Design review of a minibinder against an aldehyde-activating protein

A tryptophan in a surface loop is the most distinctive residue at this site on the target, an aldehyde-activating protein from Actinomycetota. The site also takes in strands bearing valines, isoleucines and arginines, and a loop rich in aspartate. The binder is a helical miniprotein of 73 residues. Every structure and binding outcome here comes from computation, not experiment.

Target sequence: MAMSGRCLCGQVTYSITGDLLRTAVCHCDHCQRQGGGAFSVNLVTAGENFSHTGTMKMYGDPGDDPSGTVHVERHFCGNCGSPIISIPTGRREIVIVKSGTLNDKSSVSPDVEVWCESKQSWVVMPELEVSKERE

Starting binder sequence: GRKRLTPENPPLDVILFFILTMDMGLYYRLKAVANGEVDDPEERRAAIEEFREKLRRNPGNPALEEFYREYLQ

Computed backbone of the complex, before any changes:
């Protein structure tokens, strides 16, 4: 199944082929700041399945690592700022796509959520597969 | 049979947690502890306790619970 998406201004477009490895919600403070929303929705894909047209800019993100080692590359549209993908520097065969840039956002739903401690109090998620395994 | 973490096969759900929460530095410290590469007991204890705090803050994640049980206990 193929999916497609674009940045806000349309200068960056992309496609994802094959199956996603995961669709993950992250509530952490870092995801909130990076995306400017209440959480991130992350389409985890094999990098060989992702392709794009248009030029993205990159921010090398060390997180809170005091060494300054870059752990994640944040790629975004340099014209409109839309975050598009993140690439873990220790696992470059993985590309993580921000679902808010999909053309058909109804084509995906999360299967896992992480860092619920920082979940905004007004956010309610449906029961996810991780929650069902809690018994 | 003790499980060891290798560069080629960390479990996806575990590594994804560390990637998304931007805590790969802790992951590498825990990997070194799990593989017997940290001689200082205070350093081992500090890394494990930092991860246990994350477990408490993220209840109901079976991949993280299994990671703790199989590699860090």
């Amino acid at each position: 199944m193929a999916m497609s998406g674009r940045c806000l201004c349309g200068q960056v477009t992309y496609s994802i082929t094959g199956d996603l490895l995961r669709t993950a919600v992250c509530h952490c403070d870092h995801c909130q700041r990076q995306g400017g929303g209440a959480f991130s929705v992350n389409l985890v894909t094999a990098g060989e399945n992702f392709s794009h047209t248009g030029t993205m800019k990159m921010y090398g993100d060390p997180g809170d690592d005091p060494s300054g080692t870059v752990h994640v590359e944040r790629h975004f549209c340099g014209n409109c700022g839309s975050p598009i993908i993140s690439i873990p520097t220790g696992r470059r065969e993985i590309v993580i796509v921000k679902s808010g840039t999909l053309n058909d956002k109804s084509s995906v739903s999360p299967d896992v959520e992480v860092w619920c401690e920082s979940k905004q109090s007004w956010v309610v998620m449906p029961e996810l597969e991780v929650s069902k395994e809690r018994e | 049979g003790r499980k060891r973490l290798t560069p080629e096969n960390p479990p996806l759900d575990v590594i994804l947690f560390f990637i998304l929460t931007m805590d790969m530095g802790l992951y590498y410290r825990l990997k070194a502890v799990a593989n017997g590469e940290v001689d200082d007991p205070e350093e081992r204890r500090a890394a494990i306790e930092e991860f246990r705090e994350k477990l408490r803050r993220n209840p109901g994640n079976p991949a993280l619970e299994e990671f703790y049980r199989e590699y860090l206990q």

At the start, the binder's first helix supplies most of the interface. Its Leu12, Leu16, Ile19 and Leu20 lie against the target, its Asp13 forms a salt bridge with target Arg22, and its Phe17 and Thr21 meet target Trp115. Each variant is made from, and compared with, the best design so far, called the baseline.

With leucine 20 changed to threonine and arginine 57 to histidine, the binder is predicted to bind the target far less readily. In the baseline, binder Leu20 rests on target Cys26 and Asn42, while Arg57, in the binder's third helix, lies against target Trp115 and pairs with Glu117. The variant has no reliable placement on the target. Lost nonpolar bulk and a lost positive charge are both plausible causes, and cannot be separated here.

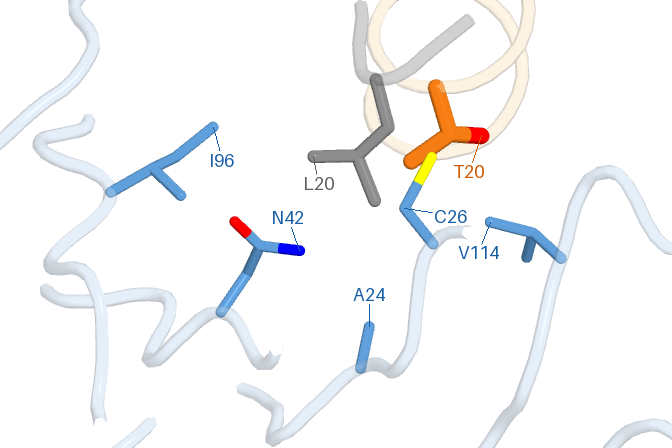
Leucine 20 to threonine near target Cys26, Asn42 and Ile96, with the old side chain in gray, the new one in orange and target residues in blue. Throughout, dashed lines are the polar contacts of just the one model drawn; only those that persist from model to model count as bonds in the text.

Carrying leucine 16 to arginine, the binder forms a predicted interaction far weaker than the baseline's. Binder Leu16 sits midway along the first helix against target Arg22 and Val44, and no dependable complex emerges once it is replaced. A positive charge is probably unwelcome between a valine and another arginine.

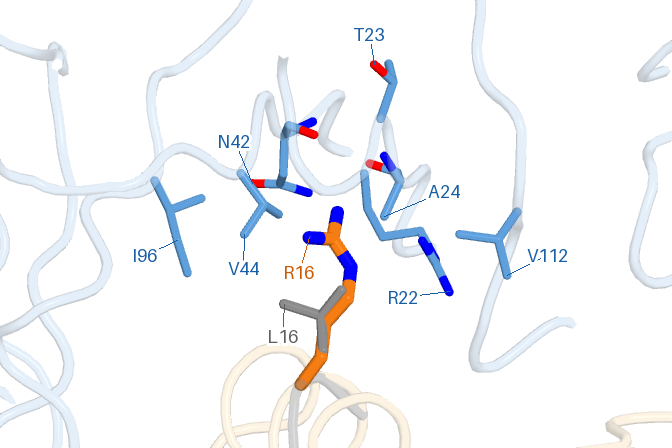
Leucine 16 to arginine, with the variant laid onto the earlier design's pose, near target Arg22, Val44 and Ile96.

Predicted affinity for the variant with threonine 21 to tryptophan and glycine 60 to aspartate stays about the same. The binder sits differently, with position 21 leaving target Trp115 for Cys28, His30, Asp61, Gly63, Val72 and Arg74. Binder loop position 60 trades a glancing contact with target Arg134 for one with Leu128. The large ring seems to find another seat without finding a better one, and neither substitution is kept.

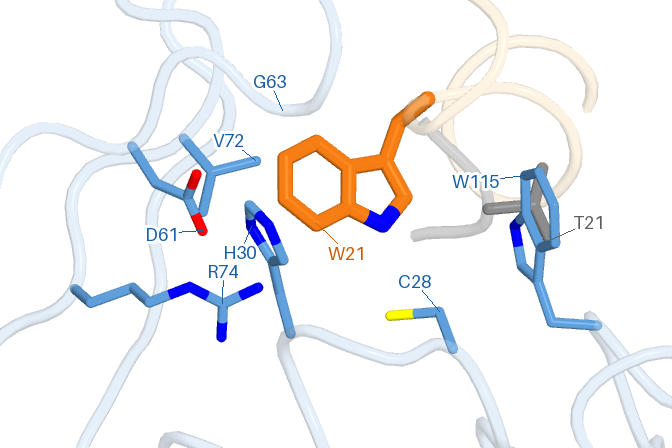
Threonine 21 to tryptophan, with the old binder laid onto the new pose, among target Cys28, His30, Val72, Arg74 and Trp115.

If proline 10 changes to isoleucine and methionine 22 to glycine, the complex is expected to form more readily. Met22, in the loop after the binder's first helix, lies against target His30, Asp61, Gly63 and Val72. Glycine exchanges that packing for a hydrogen bond between its backbone and that of target Asp64. Backbone hydrogen bonds also appear from binder Gly25 to target Asp64 and from binder Ile19 to target Arg74, although binder Asp23 now sits near the like charge of Asp64. Binder loop position 10, previously without a lasting contact, just grazes target Arg91. Glycine may let the backbones approach more closely, but its effect is not isolated. Both substitutions enter the baseline.

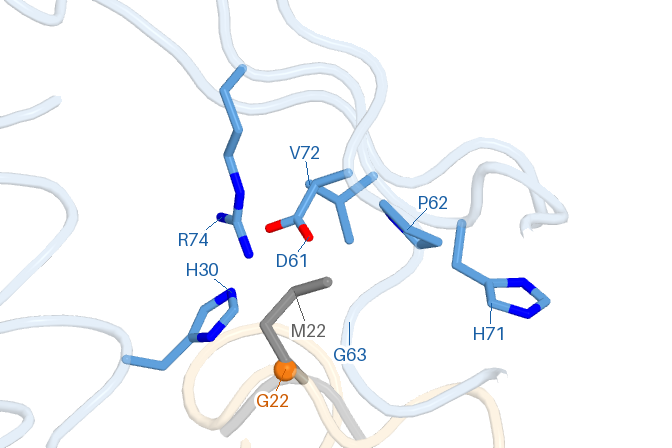
Methionine 22 to glycine beside target His30, Asp61, Gly63 and Val72.

Given leucine 12 to tryptophan, leucine 16 to aspartate and aspartate 23 to asparagine, the modelled binder engages the target far less readily. Both leucines ordinarily cover target Arg22 and Val44, with binder Leu12 also reaching target Leu21, and the variant finds no convincing position. Asparagine should ease repulsion from target Asp64, but any benefit is apparently outweighed by the bulky ring at 12, the charge at 16, or both.

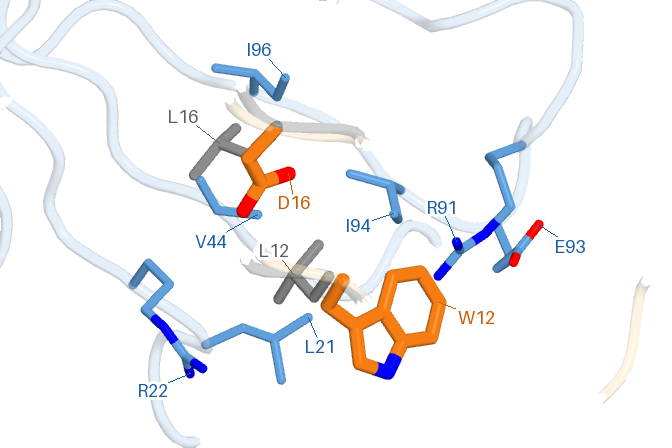
Leucine 12 to tryptophan and leucine 16 to aspartate, laid onto the earlier design's pose, near target Leu21, Arg22 and Val44.

A binder carrying aspartate 13 to valine, leucine 20 to threonine and glycine 22 to leucine has a much weaker computed interaction than the baseline. Its bound arrangement is uncertain. Valine cannot keep the salt bridge to target Arg22, threonine offers less surface to target Cys26 and Asn42, and leucine adds bulk where the binder's backbone meets target Asp64. Any of these could contribute.

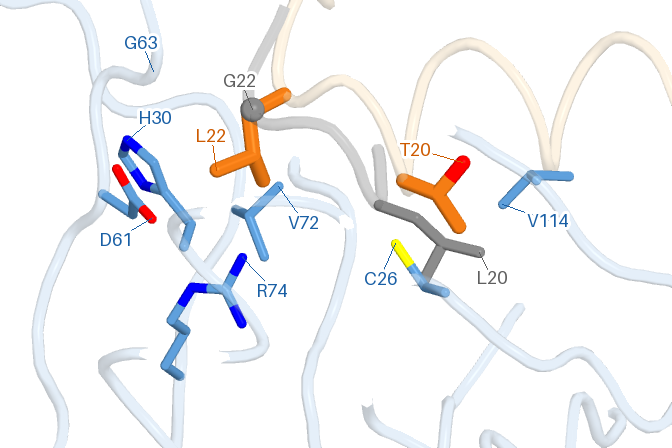
Leucine 20 to threonine and glycine 22 to leucine, with target Cys26, His30, Gly63 and Arg74.

For leucine 20 to glutamine alone, predicted affinity goes down sharply. A polar amide replaces the hydrocarbon lying against target Cys26 and Asn42, and the binder can no longer be placed with confidence. This baseline appears to depend on the leucine's packing, with nothing to make up for its loss.

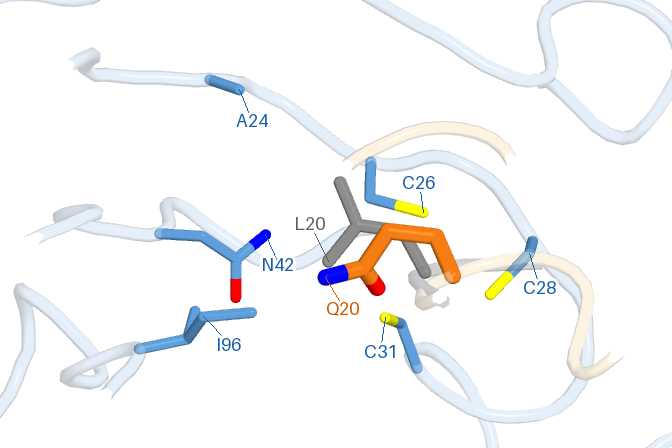
Leucine 20 to glutamine near target Cys26, Cys28, Asn42 and Ile96.

If the binder takes isoleucine 15 to alanine, isoleucine 19 to valine and leucine 26 to phenylalanine, its complex is predicted to form less readily. Position 15 only brushes target Arg91 either way. The shorter binder Val19 keeps target Pro88 but loses Val72 and the backbone hydrogen bond to Arg74. In the second helix, position 26 loses its backbone hydrogen bond to target Asp64. These losses seem to outweigh new contacts from binder Ile10 to target Arg91 and from binder Leu20 to target Ile96.

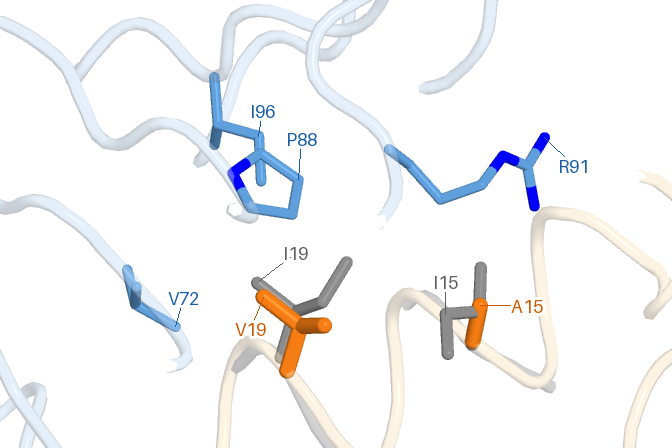
Isoleucine 19 to valine and isoleucine 15 to alanine, with target Val72, Pro88, Arg91 and Ile96.

With leucine 20 changed to glutamine and glutamate 66 to lysine, the binder is expected to bind far less readily. Binder Glu66, in the fourth helix, has no persistent target contact in the baseline, and the variant yields no trustworthy complex. Reversing that charge evidently does not compensate for removing leucine from target Cys26 and Asn42.

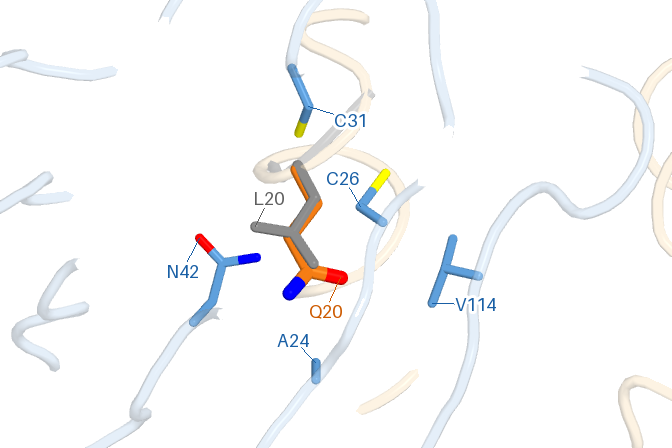
Leucine 20 to glutamine, laid onto the earlier design's pose, near target Cys26, Cys31 and Asn42.

Carrying leucine 20 to glutamine, threonine 21 to alanine and asparagine 61 to methionine, the binder forms a stronger predicted interaction than the baseline. It shifts on the target. Binder Gln20 leaves target Cys26 and Asn42 for Ile96 and makes a backbone hydrogen bond to Arg74. Binder Ala21 keeps the threonine's contact with target Cys28 and adds Trp115. Loop position 61, previously unengaged, now lays a methionine across target Val112 and Val114. Binder Pro7 and Ile10 gain backbone hydrogen bonds to target Arg91, while binder Leu16 releases target Arg22 and Val44.

All three substitutions are carried forward. Since glutamine alone is harmful, its acceptance here points to help from the smaller residue at 21, the new hydrophobic contact at 61, or both. A substitution's value can depend on how the rest of the binder sits.

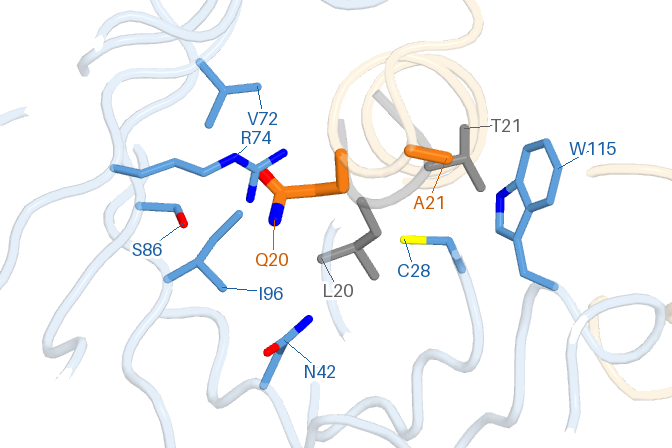
Leucine 20 to glutamine and threonine 21 to alanine among target Cys28, Arg74, Ile96 and Trp115.

Predicted affinity for the variant with phenylalanine 17 to isoleucine, alanine 21 to glycine and aspartate 23 to phenylalanine goes down. Binder Ile17 retains the contacts with target Val114 and Trp115, but Gly21 only skims target Cys28 and Trp115, where alanine fits closely. Binder Phe23 removes the like charge beside target Asp64 and rests against it and Trp115. Farther away, binder Pro7, Ile10 and Leu12 lose their hold on target Arg91. That loss, the missing methyl group and glycine's poor helix propensity may all contribute.

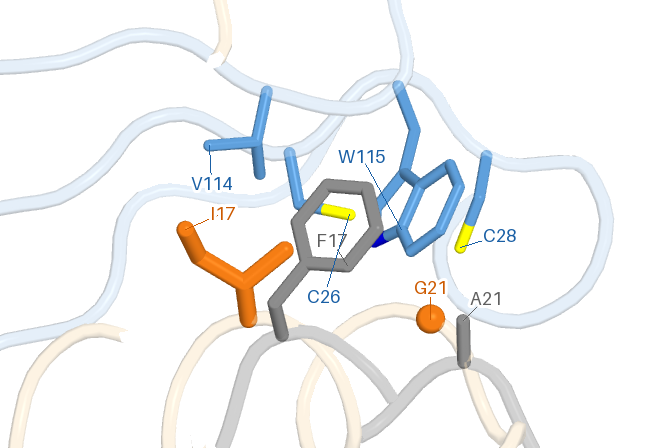
Phenylalanine 17 to isoleucine and alanine 21 to glycine, with target Cys26, Cys28, Val114 and Trp115.

If proline 7 changes to serine and arginine 57 to tyrosine, the modelled complex forms more readily. Binder Ser7 keeps the loop's backbone hydrogen bond to target Arg91, and binder Tyr57 lies against target Glu117 as the arginine does. Elsewhere, binder Asp13 gains packing with target Arg22, and binder Ile19 with target His71. The contacts at the substituted positions do not explain the gain. Both substitutions join the baseline.

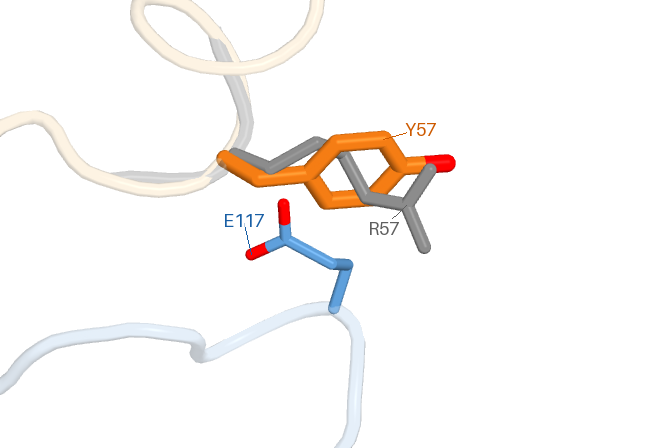
Arginine 57 to tyrosine beside target Glu117.

Given asparagine 9 to isoleucine, leucine 12 to proline and phenylalanine 17 to alanine, the binder is predicted to bind much less readily. No credible bound arrangement remains. In the baseline, binder Asn9 merely grazes target Arg91, whereas Leu12 rests on target Arg91 and Ile94, and Phe17 on target Val114 and Trp115. Proline may distort the first helix and alanine removes a broad aromatic surface, making those two the likelier causes.

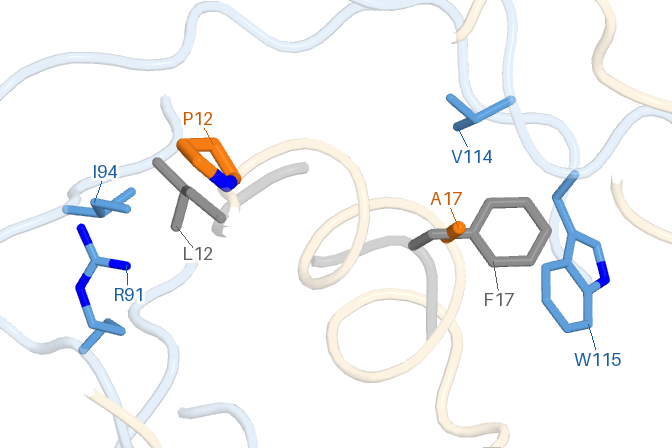
Phenylalanine 17 to alanine and leucine 12 to proline, with target Arg91, Ile94, Val114 and Trp115.

Carrying phenylalanine 17 to tyrosine and proline 62 to glutamate, the binder has a far weaker computed interaction than the baseline. Binder Tyr17 stays on target Trp115 and hydrogen bonds to Glu117, but loses Val114 and the backbone hydrogen bond to Trp115. In the fourth helix, position 62 exchanges packing against target Val130 for a salt bridge with Arg134. Contacts also rearrange along the first helix, and binder Glu8 loses its backbone bond to target Arg91. The new polar pairs, which must compete with water, probably do not repay the disturbed fit.

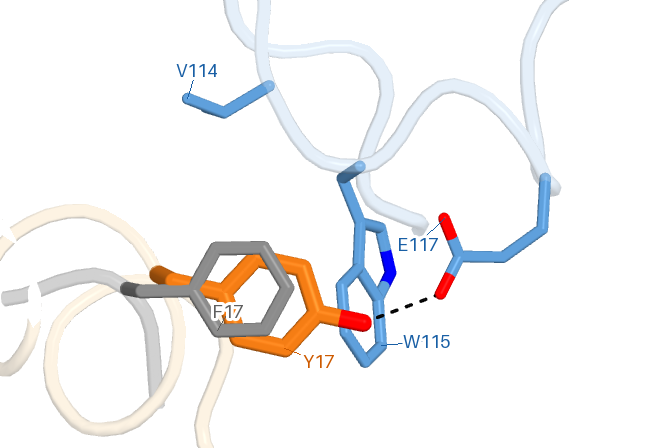
Phenylalanine 17 to tyrosine beside target Val114, Trp115 and Glu117.

For leucine 12 to histidine together with leucine 16 to phenylalanine, predicted affinity falls. Binder His12 keeps target Ile94 but trades Arg91 for Leu21. Binder Phe16 keeps target Ile96, leaves Pro88 and spreads over Ala24, Asn42 and Val44. Despite some gains nearby, binder Glu8, Asp13 and Ile19 lose contacts with target Arg91, Arg22 and His71, respectively. The ring-bearing side chains may win local contacts by nudging the helix away from others.

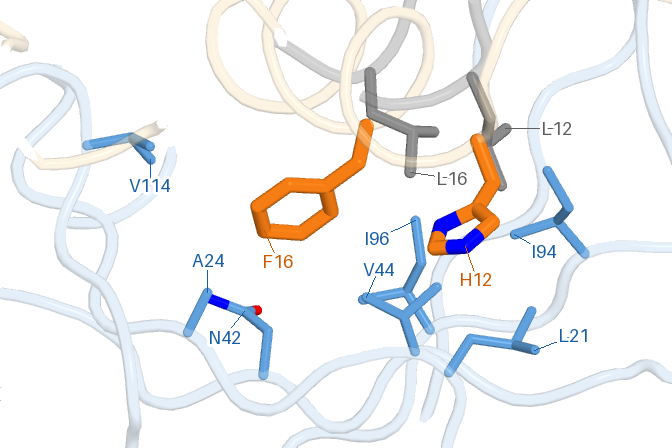
Leucine 16 to phenylalanine and leucine 12 to histidine among target Leu21, Asn42, Val44, Ile94 and Ile96.

If the binder takes isoleucine 15 to leucine alone, its complex is expected to form more readily. Isoleucine at this first-helix position scarcely reaches target Arg91, whereas leucine settles against it, and neighbouring binder Leu16 gains target Val44. Moving the branch one carbon outward plausibly gives a better fit to the arginine's aliphatic stem, and leucine also suits a helix better. The substitution is kept.

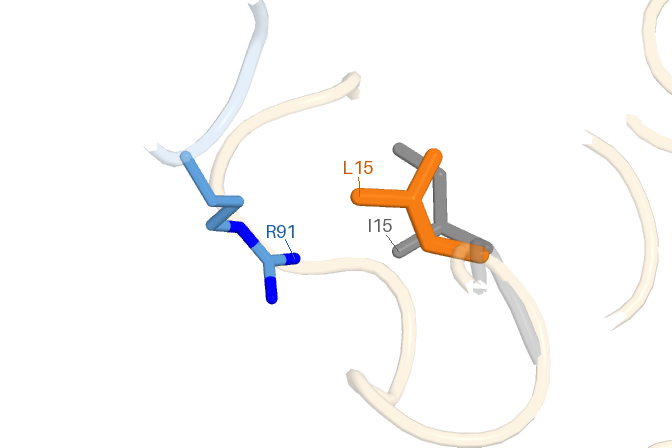
Isoleucine 15 to leucine beside target Arg91.

This last variant is the best overall, with a confidently modelled interface and predicted binding far better than at the start. It carries proline 7 to serine, proline 10 to isoleucine, isoleucine 15 to leucine, leucine 20 to glutamine, threonine 21 to alanine, methionine 22 to glycine, arginine 57 to tyrosine and asparagine 61 to methionine.

Final binder sequence: GRKRLTSENIPLDVLLFFIQAGDMGLYYRLKAVANGEVDDPEERRAAIEEFREKLRYNPGMPALEEFYREYLQ

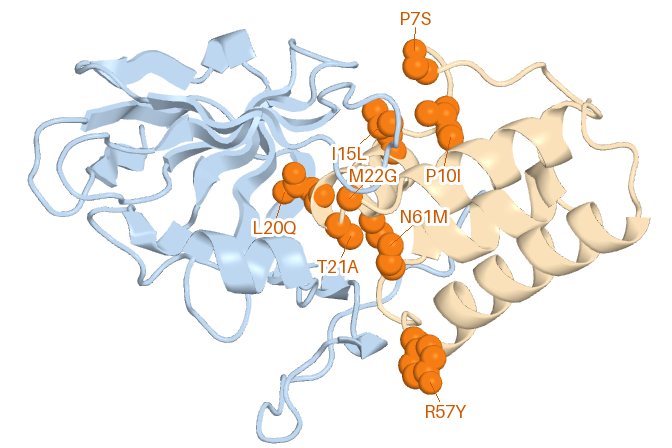
The whole final complex, with the target in pale blue, the binder in pale orange and side chains that differ from the start as orange spheres.

The predictions favor a first helix with medium-sized aliphatic side chains: binder Leu12 on target Ile94, Leu15 on target Arg91, Leu16 on target Val44, Pro88 and Ile96, and Ile19 on target His71, Val72 and Pro88. Binder Phe17 supplies a nonpolar ring for target Val114 and Trp115, and binder Asp13 a negative charge for target Arg22. Small residues are favored where the helix ends, with alanine at 21 and glycine at 22 accompanying backbone hydrogen bonds to target Asp64. The binder's opening loop likewise uses its backbone to hold target Arg91. Later in the chain, the favored design places binder Tyr57 against target Glu117 and the flexible, hydrophobic Met61 on target Val112 and Val114, though neither is tested alone.

The predictions argue against charge at binder position 16, and against a polar residue at 20 without supporting changes, since glutamine succeeds there only alongside Ala21 and Met61. More tentatively, because the evidence comes from combined substitutions, they disfavor rings at 12 and 16, a shorter side chain at 19, glycine at 21, and replacing Phe17. Overall, they favor close nonpolar packing framed by backbone hydrogen bonds, and give little reward for added bulk or polar pairs that disturb that fit.